Side-chain changes in a nanobody against plasmid stabilization protein

The target was plasmid stabilization protein: MSLTYQLTLNRDAIKFVAKQERAVQERIRKSLLGLTVRPPVGDIRPMKGYDKRFRLRVGSYRILFEINHQEQVIYILAIDNRGDIY

The starting nanobody, numbered sequentially along its chain, was: EVQLLESGGGEVQPGGSLRLSCAASGFTVGSSTMSWYRQAPGKQREWVSTIFSDGETRYAESVKGRFTISRDNAKNTLYLQMSSLRAEDTAVYYCAKAVWYQDSDTGWLILWFYWGQGTLVTVKP

Backbone model:
Amino acid sequence: MSLTYQLTLNRDAIKFVAKQERAVQERIRKSLLGLTVRPPVGDIRPMKGYDKRFRLRVGSYRILFEINHQEQVIYILAIDNRGDIY
Amino acid sequence: EVQLLESGGGEVQPGGSLRLSCAASGFTVGSSTMSWYRQAPGKQREWVSTIFSDGETRYAESVKGRFTISRDNAKNTLYLQMSSLRAEDTAVYYCAKAVWYQDSDTGWLILWFYWGQGTLVTVKP
Repeated sequence: MSLTYQLTLNRDAIKFVAKQERAVQERIRKSLLGLTVRPPVGDIRPMKGYDKRFRLRVGSYRILFEINHQEQVIYILAIDNRGDIY
Repeated sequence: EVQLLESGGGEVQPGGSLRLSCAASGFTVGSSTMSWYRQAPGKQREWVSTIFSDGETRYAESVKGRFTISRDNAKNTLYLQMSSLRAEDTAVYYCAKAVWYQDSDTGWLILWFYWGQGTLVTVKP
């Protein structure tokens, strides 16, 4: 049994990260590691209307994730960049 | 094969210092995300510190200013310099490597951890 949470990214989140500059990719990966530690590290806010969904803010980026505490898994559902909004 | 072997644990008085080492094989410490964790009796394993491949370091609030993570790439070894030790620092300390792994069956990207066996640090009165 792992004593830390496992973290997975779905295909859409993987594609988003792959499009970013290398420095941004590393910044996102570093922030995602913070979600796996206890207590978790980062600017984490619950999503209104969802029981186990949260967002993590990383500068202008927002990372949508869900937590399954029974399996100790974090699912990264989407990543977007607020700065890309005109 | 990834192997991690911690050493340098022992007994120390409050306020004392200790340096932990983690000898690594099967990968390059200097290009990896490496961490220290600790586990006190009856408690869950907790994060202590991380050094990233680019050399950036992060620390748990409880150890900031007292512990320093470092590495020696020529020796392929991770270190934790501990100072101003307190009774609450008593724990088994573990070296860990974080790895991003893409599962070929699902296509998902998974963050996985490899662990050492641990080294005991005891802070006594």

All structures and binding outcomes here were computational predictions, and none was measured.

Round 1 made the binder changes D54N and L111M. D54, in CDR2, had formed a salt bridge with target K30. L111, in CDR3, had hydrogen-bonded backbone to backbone with target L7 and rested against L7 and L33. The predicted interface was far worse than the starting one. No reliable binding arrangement emerged, so the effects of losing the charge and altering the leucine could not be separated.

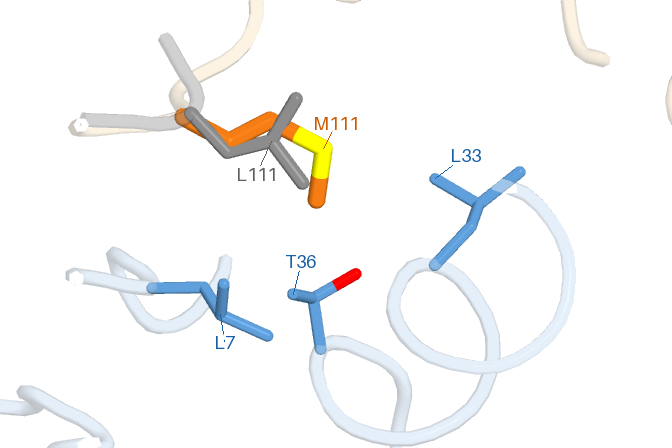
L111M beside target L7, L33 and T36, with the old side chain gray, the new one orange and the target residues blue. These views use one predicted model apiece and draw its polar contacts as dashes; only those that persist from model to model count as bonds in the text.

Round 2 combined W108Y, I110L and W112T in CDR3. W108 had touched target T8, L9, N10 and Y75, I110 had touched T8, and W112 had grazed Q6. Put simply, the binder was predicted to stick more tightly, and it became the best design so far. Y108 lay against target L9, N10 and R11, while the other two positions kept their contacts. Binder T106 gained a backbone hydrogen bond to R11, which may have helped.

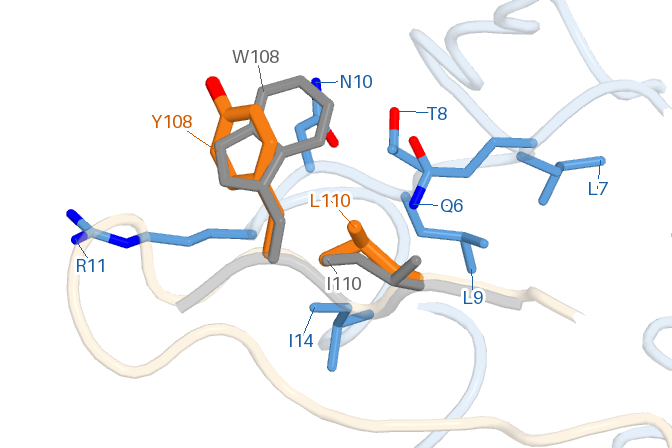
W108Y and I110L beside target Q6 through R11 and I14.

Round 3 tried Y101N at a CDR3 residue that had only brushed target Q6. The variant brought no predicted gain or loss and was not kept. N101 made no lasting target contact, suggesting a peripheral position.

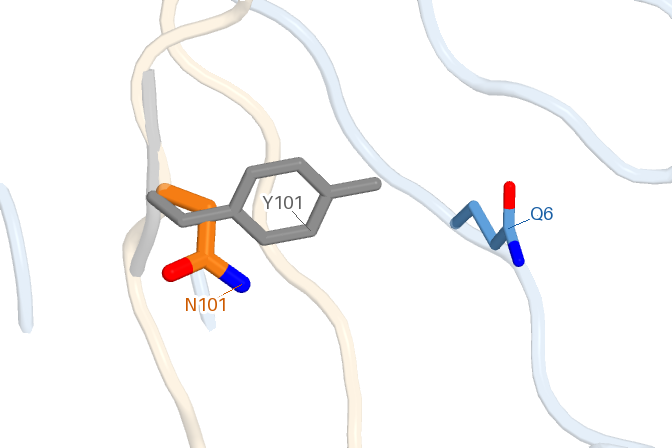
Y101N beside target Q6.

Round 4 paired T106E with L111V. T106 had hydrogen-bonded to target R11, and L111 had sat against L7 and L33. The modelled interface was far worse than that of the best design so far. Both positions kept those contacts, but their neighbours shifted. Binder W100, Y108 and F113 lost target L9, R11 and L33 respectively, while binder T33 and W100 picked up target L33. The shorter valine may have disturbed the packing, though the added charge could also have mattered.

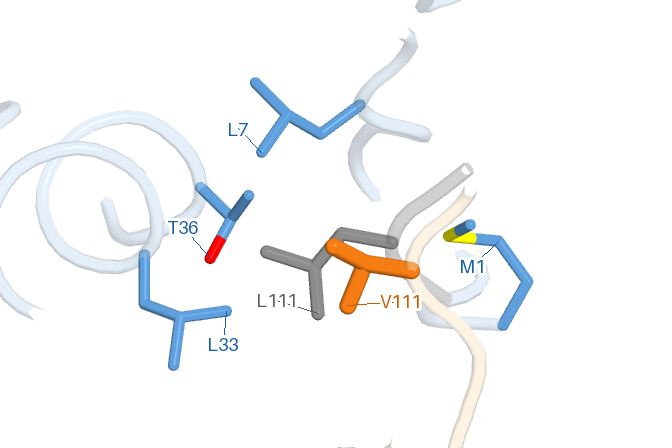
L111V beside target M1, L7, L33 and T36.

Round 5 made E56Y, W100V and L110I. E56, in CDR2, had formed a salt bridge with target K30. W100, in CDR3, had spanned target L7, L9, R29 and L32, and L110 had touched T8. In short, the binder was expected to stick far less tightly. It could not be placed with confidence, plausibly because a charge pair and a broad ring disappeared together.

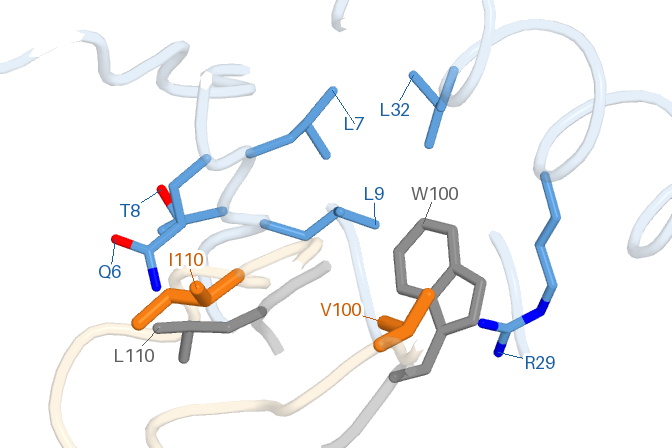
W100V and L110I laid onto the earlier design's pose, beside target Q6 through L9, R29 and L32.

Round 6 made T106Y, L109G and L111I. T106 had bonded to target R11, L109 had paired with the backbone of L9 and touched I14, and L111 had contacted L7 and L33. The variant was dropped for weaker predicted binding. I111 added target L32, but Y106 lost the R11 bond and G109 lost I14. Binder W100 also lost target L7, and Y108 lost N10 and R11. Glycine, flexible and without a side chain, may have loosened the loop.

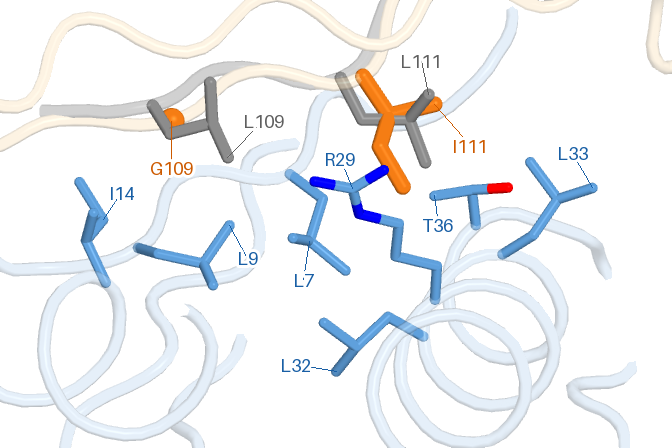
L111I and L109G beside target L7, L9, I14, L32 and L33.

Round 7 tried D54E, lengthening a salt-bridge partner of target K30. The computed interface was worse than that of the best design so far. E54 kept the bridge but came close to target E26, so repulsion between like charges was a likely cost.

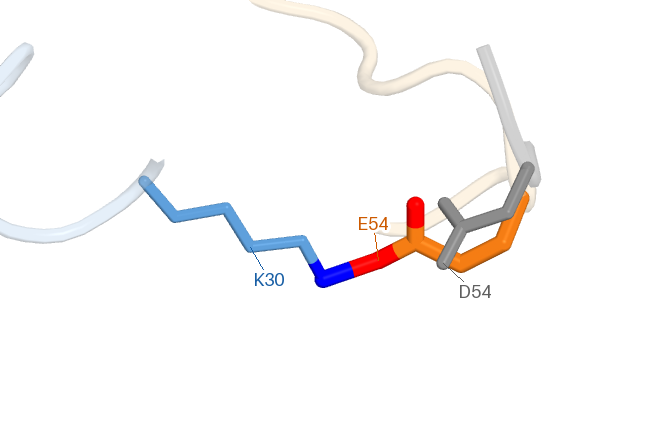
D54E beside target K30.

Round 8 paired F52I with Y108F. F52, in CDR2, had covered target K30 and L33, and Y108 had touched L9, N10 and R11. Put simply, the predicted grip became far weaker. F108 kept its contacts, but I52 lost target L33, and binder framework residue R45 lost target L3. Removing the ring at 52 seemed the likelier cause, though it was not tested alone.

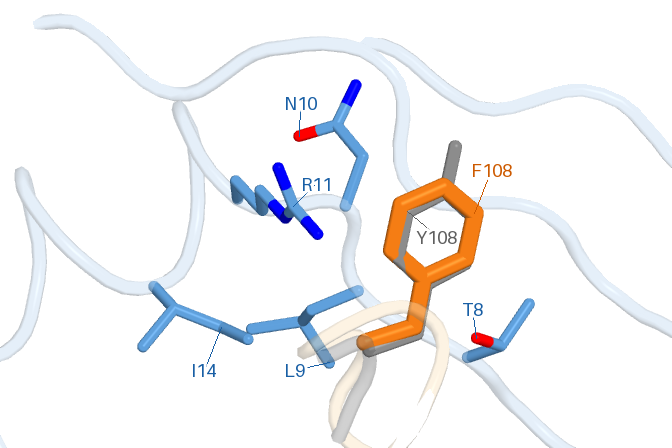
Y108F beside target T8 through R11 and I14.

Round 9 made E56D, R58D and F113H. E56 had bridged to target K30, nearby R58 had grazed K30 and S31, and F113, in CDR3, had leaned on T4 and L33. This variant was dropped, with far worse predicted binding. No dependable structure was available to explain why, although a polar histidine would probably suit target L33 poorly.

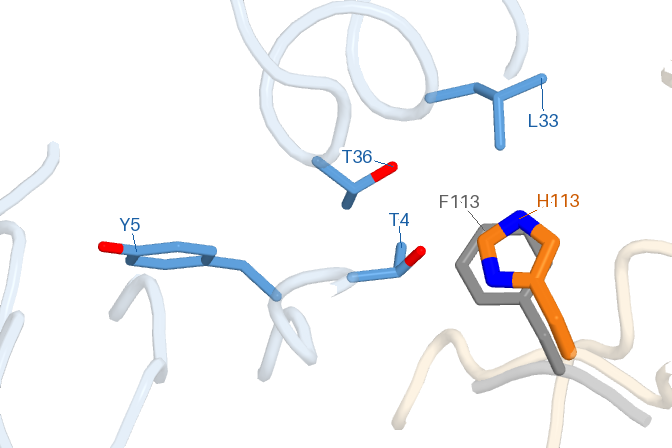
F113H beside target T4, Y5, L33 and T36.

Round 10 combined Y101F and Y108N. Y101 had skimmed target Q6, and Y108 had lain along L9, N10 and R11. The predicted interface was better, making this the best design so far. F101 had no steady contact and N108 touched only target L9, so the contacts did not explain the gain.

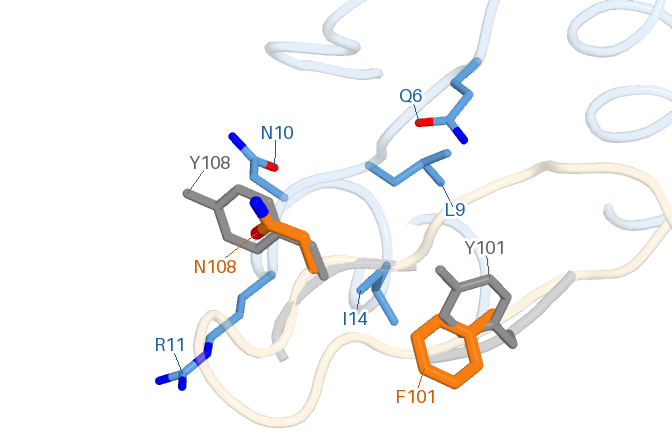
Y108N and Y101F beside target Q6, L9, N10, R11 and I14.

Round 11 tried L111W, replacing the leucine against target L7 and L33. In plain terms, the binder was expected to hold far less tightly. W111 kept those contacts and the backbone bond, but binder F113 lost target L33. The bulky ring probably crowded a site that fitted leucine closely.

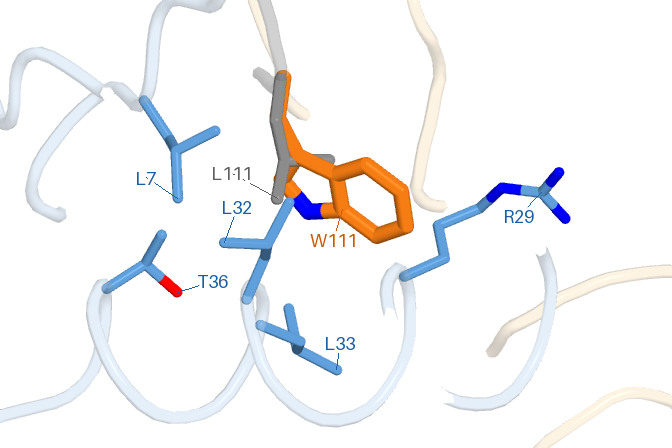
L111W beside target L7, R29, L32, L33 and T36.

Round 12 paired T106Q with T112S. T106 had bonded to target R11, and T112 had lightly touched Q6. The variant was predicted to bind worse and was set aside. S112 still grazed target Q6, while Q106 lost the R11 bond, a possible source of the decline.

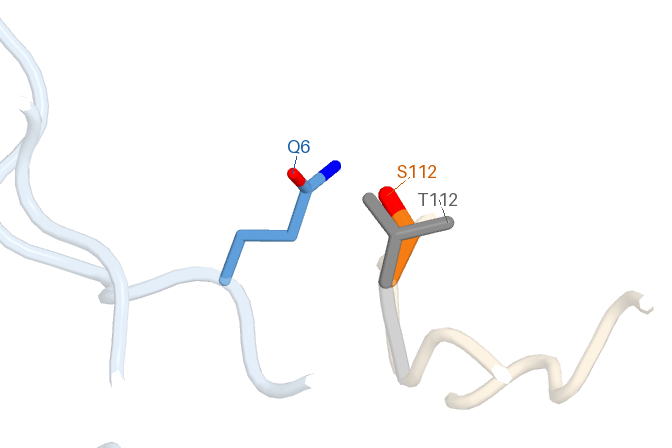
T112S beside target Q6.

Round 13 made D54T, G107T and L110Y. D54 had bridged to target K30, G107 had brushed R11 and I14, and L110 had touched T8. The modelled interface was far worse than that of the best design so far. The binder's placement was uncertain, leaving lost charge, a stiffer loop and added bulk all as possible causes.

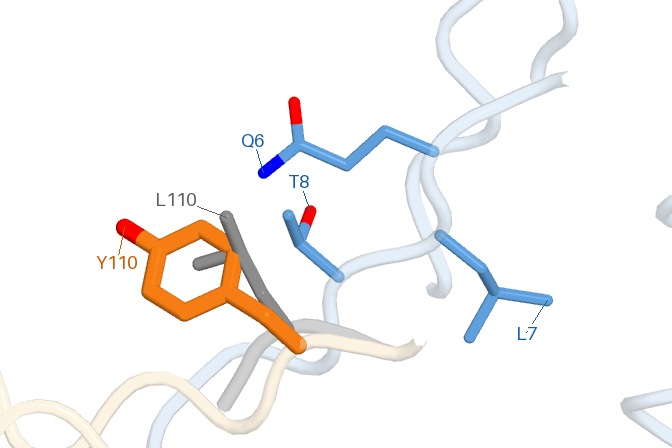
L110Y beside target Q6, L7 and T8.

Round 14 tried W100P at the residue that had spanned target L7, L9, R29 and L32. Put simply, the binder was predicted to stick far less tightly. No convincing complex emerged. Proline removed a broad hydrophobic surface and constrained the backbone, and either could have hurt.

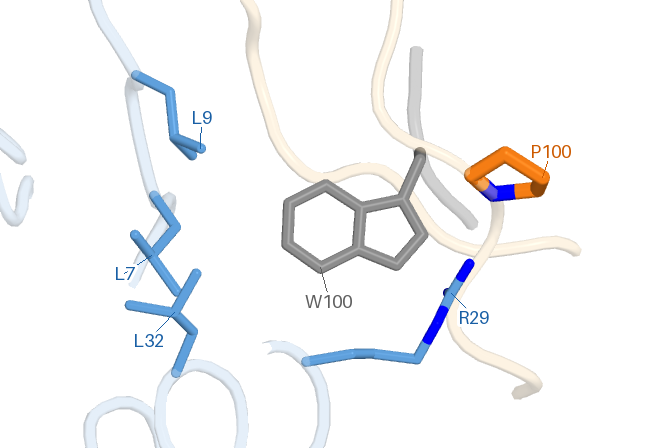
W100P beside target L7, L9, R29 and L32.

Round 15 tried L109I, where leucine had bonded to the backbone of target L9 and touched I14. The variant showed neither gain nor loss in predicted binding, and leucine stayed. I109 kept both contacts, although binder W100 lost target L7 and L9. A similar hydrophobic side chain seemed tolerable here.

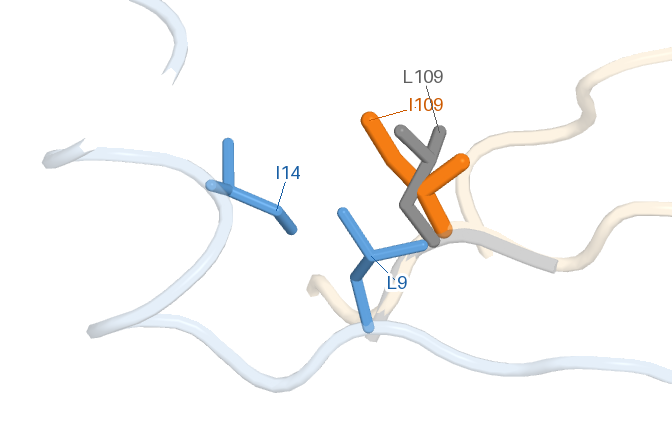
L109I beside target L9 and I14.

Round 16 paired T106S with L111I. T106 had bonded to target R11, and L111 had nestled against L7 and L33. The computed interface was far worse than that of the best design so far. I111 kept its contacts, but S106 merely grazed R11. The lost bond, isoleucine's different branching, or both may have been responsible.

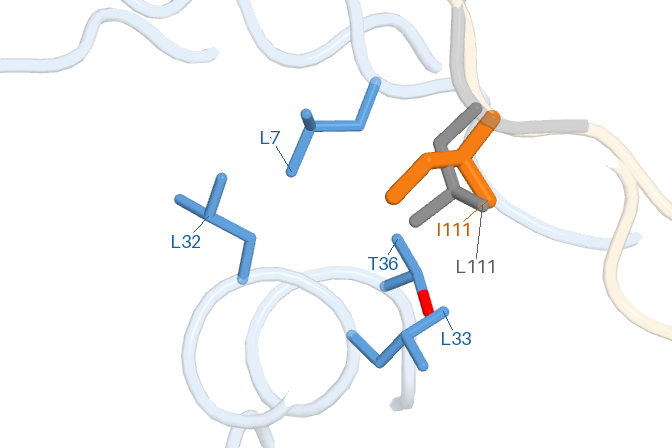
L111I beside target L7, L32, L33 and T36.

Round 17 tried L110I, restoring the starting residue where leucine had touched target T8. In short, the binder was predicted to stick more tightly, and the change was kept. I110 rested on target Q6, and binder N108 gained T8. Isoleucine favors extended backbones, which may have suited a position between two residues paired with the target's strand.

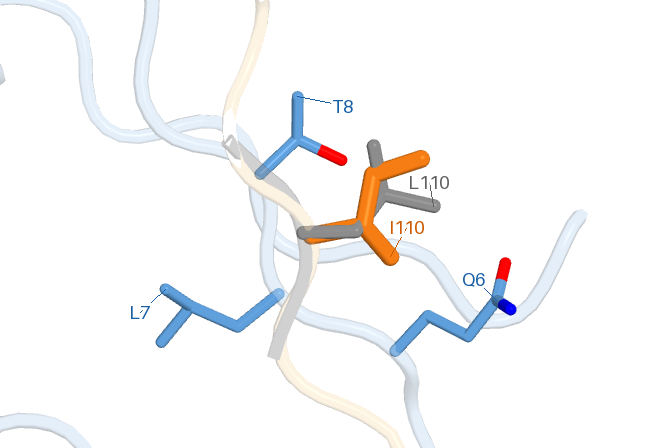
L110I beside target Q6, L7 and T8.

Round 18 made F52Y, D54L and L109Q. F52 had covered target K30 and L33, D54 had bridged to K30, and L109 had engaged L9 and I14. The variant was dropped for worse predicted binding. Y52 and Q109 kept their contacts, and Q109 added a hydrogen bond to target R29. L54 traded the salt bridge for contact with target E26, a loss that may have outweighed the new bond.

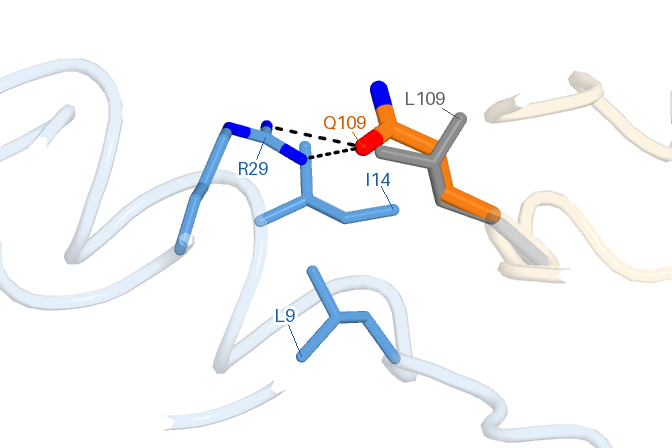
L109Q beside target L9, I14 and R29.

The best design overall came from round 17 and differed from the start by Y101F, W108N and W112T: EVQLLESGGGEVQPGGSLRLSCAASGFTVGSSTMSWYRQAPGKQREWVSTIFSDGETRYAESVKGRFTISRDNAKNTLYLQMSSLRAEDTAVYYCAKAVWFQDSDTGNLILTFYWGQGTLVTVKP

It was predicted to bind far better than the start, with moderate confidence in the modelled interface.

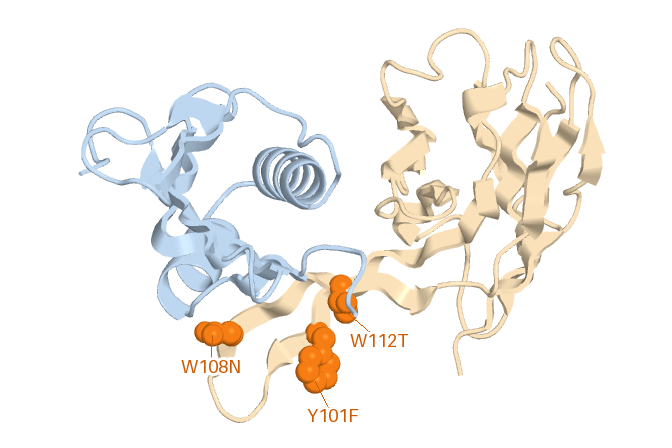
The final complex, with the target pale blue, the binder pale orange and the side chains that differ from the start as orange spheres.

The predictions favored a CDR3 running along the target's strand, with the backbones of binder 109 and 111 bonded to target L9 and L7. The hydrophobic patch around target L7, L9 and L33 suited tryptophan at binder 100, leucine at 111 and probably aromatic rings at 52 and 113. Leucine or isoleucine served at 109, and isoleucine beat leucine at 110. Binder D54 and E56 paired with target K30, while framework R45, W47 and W115 touched target L3, V37 and T4. Large rings appeared unnecessary at binder 108 and 112.

Single changes argued against proline at 100, tryptophan at 111 and a longer acid at 54, near target E26. Every variant that replaced binder L111 or T106, or removed the charge at 54, was also predicted to bind worse, though most of that evidence came from combined changes.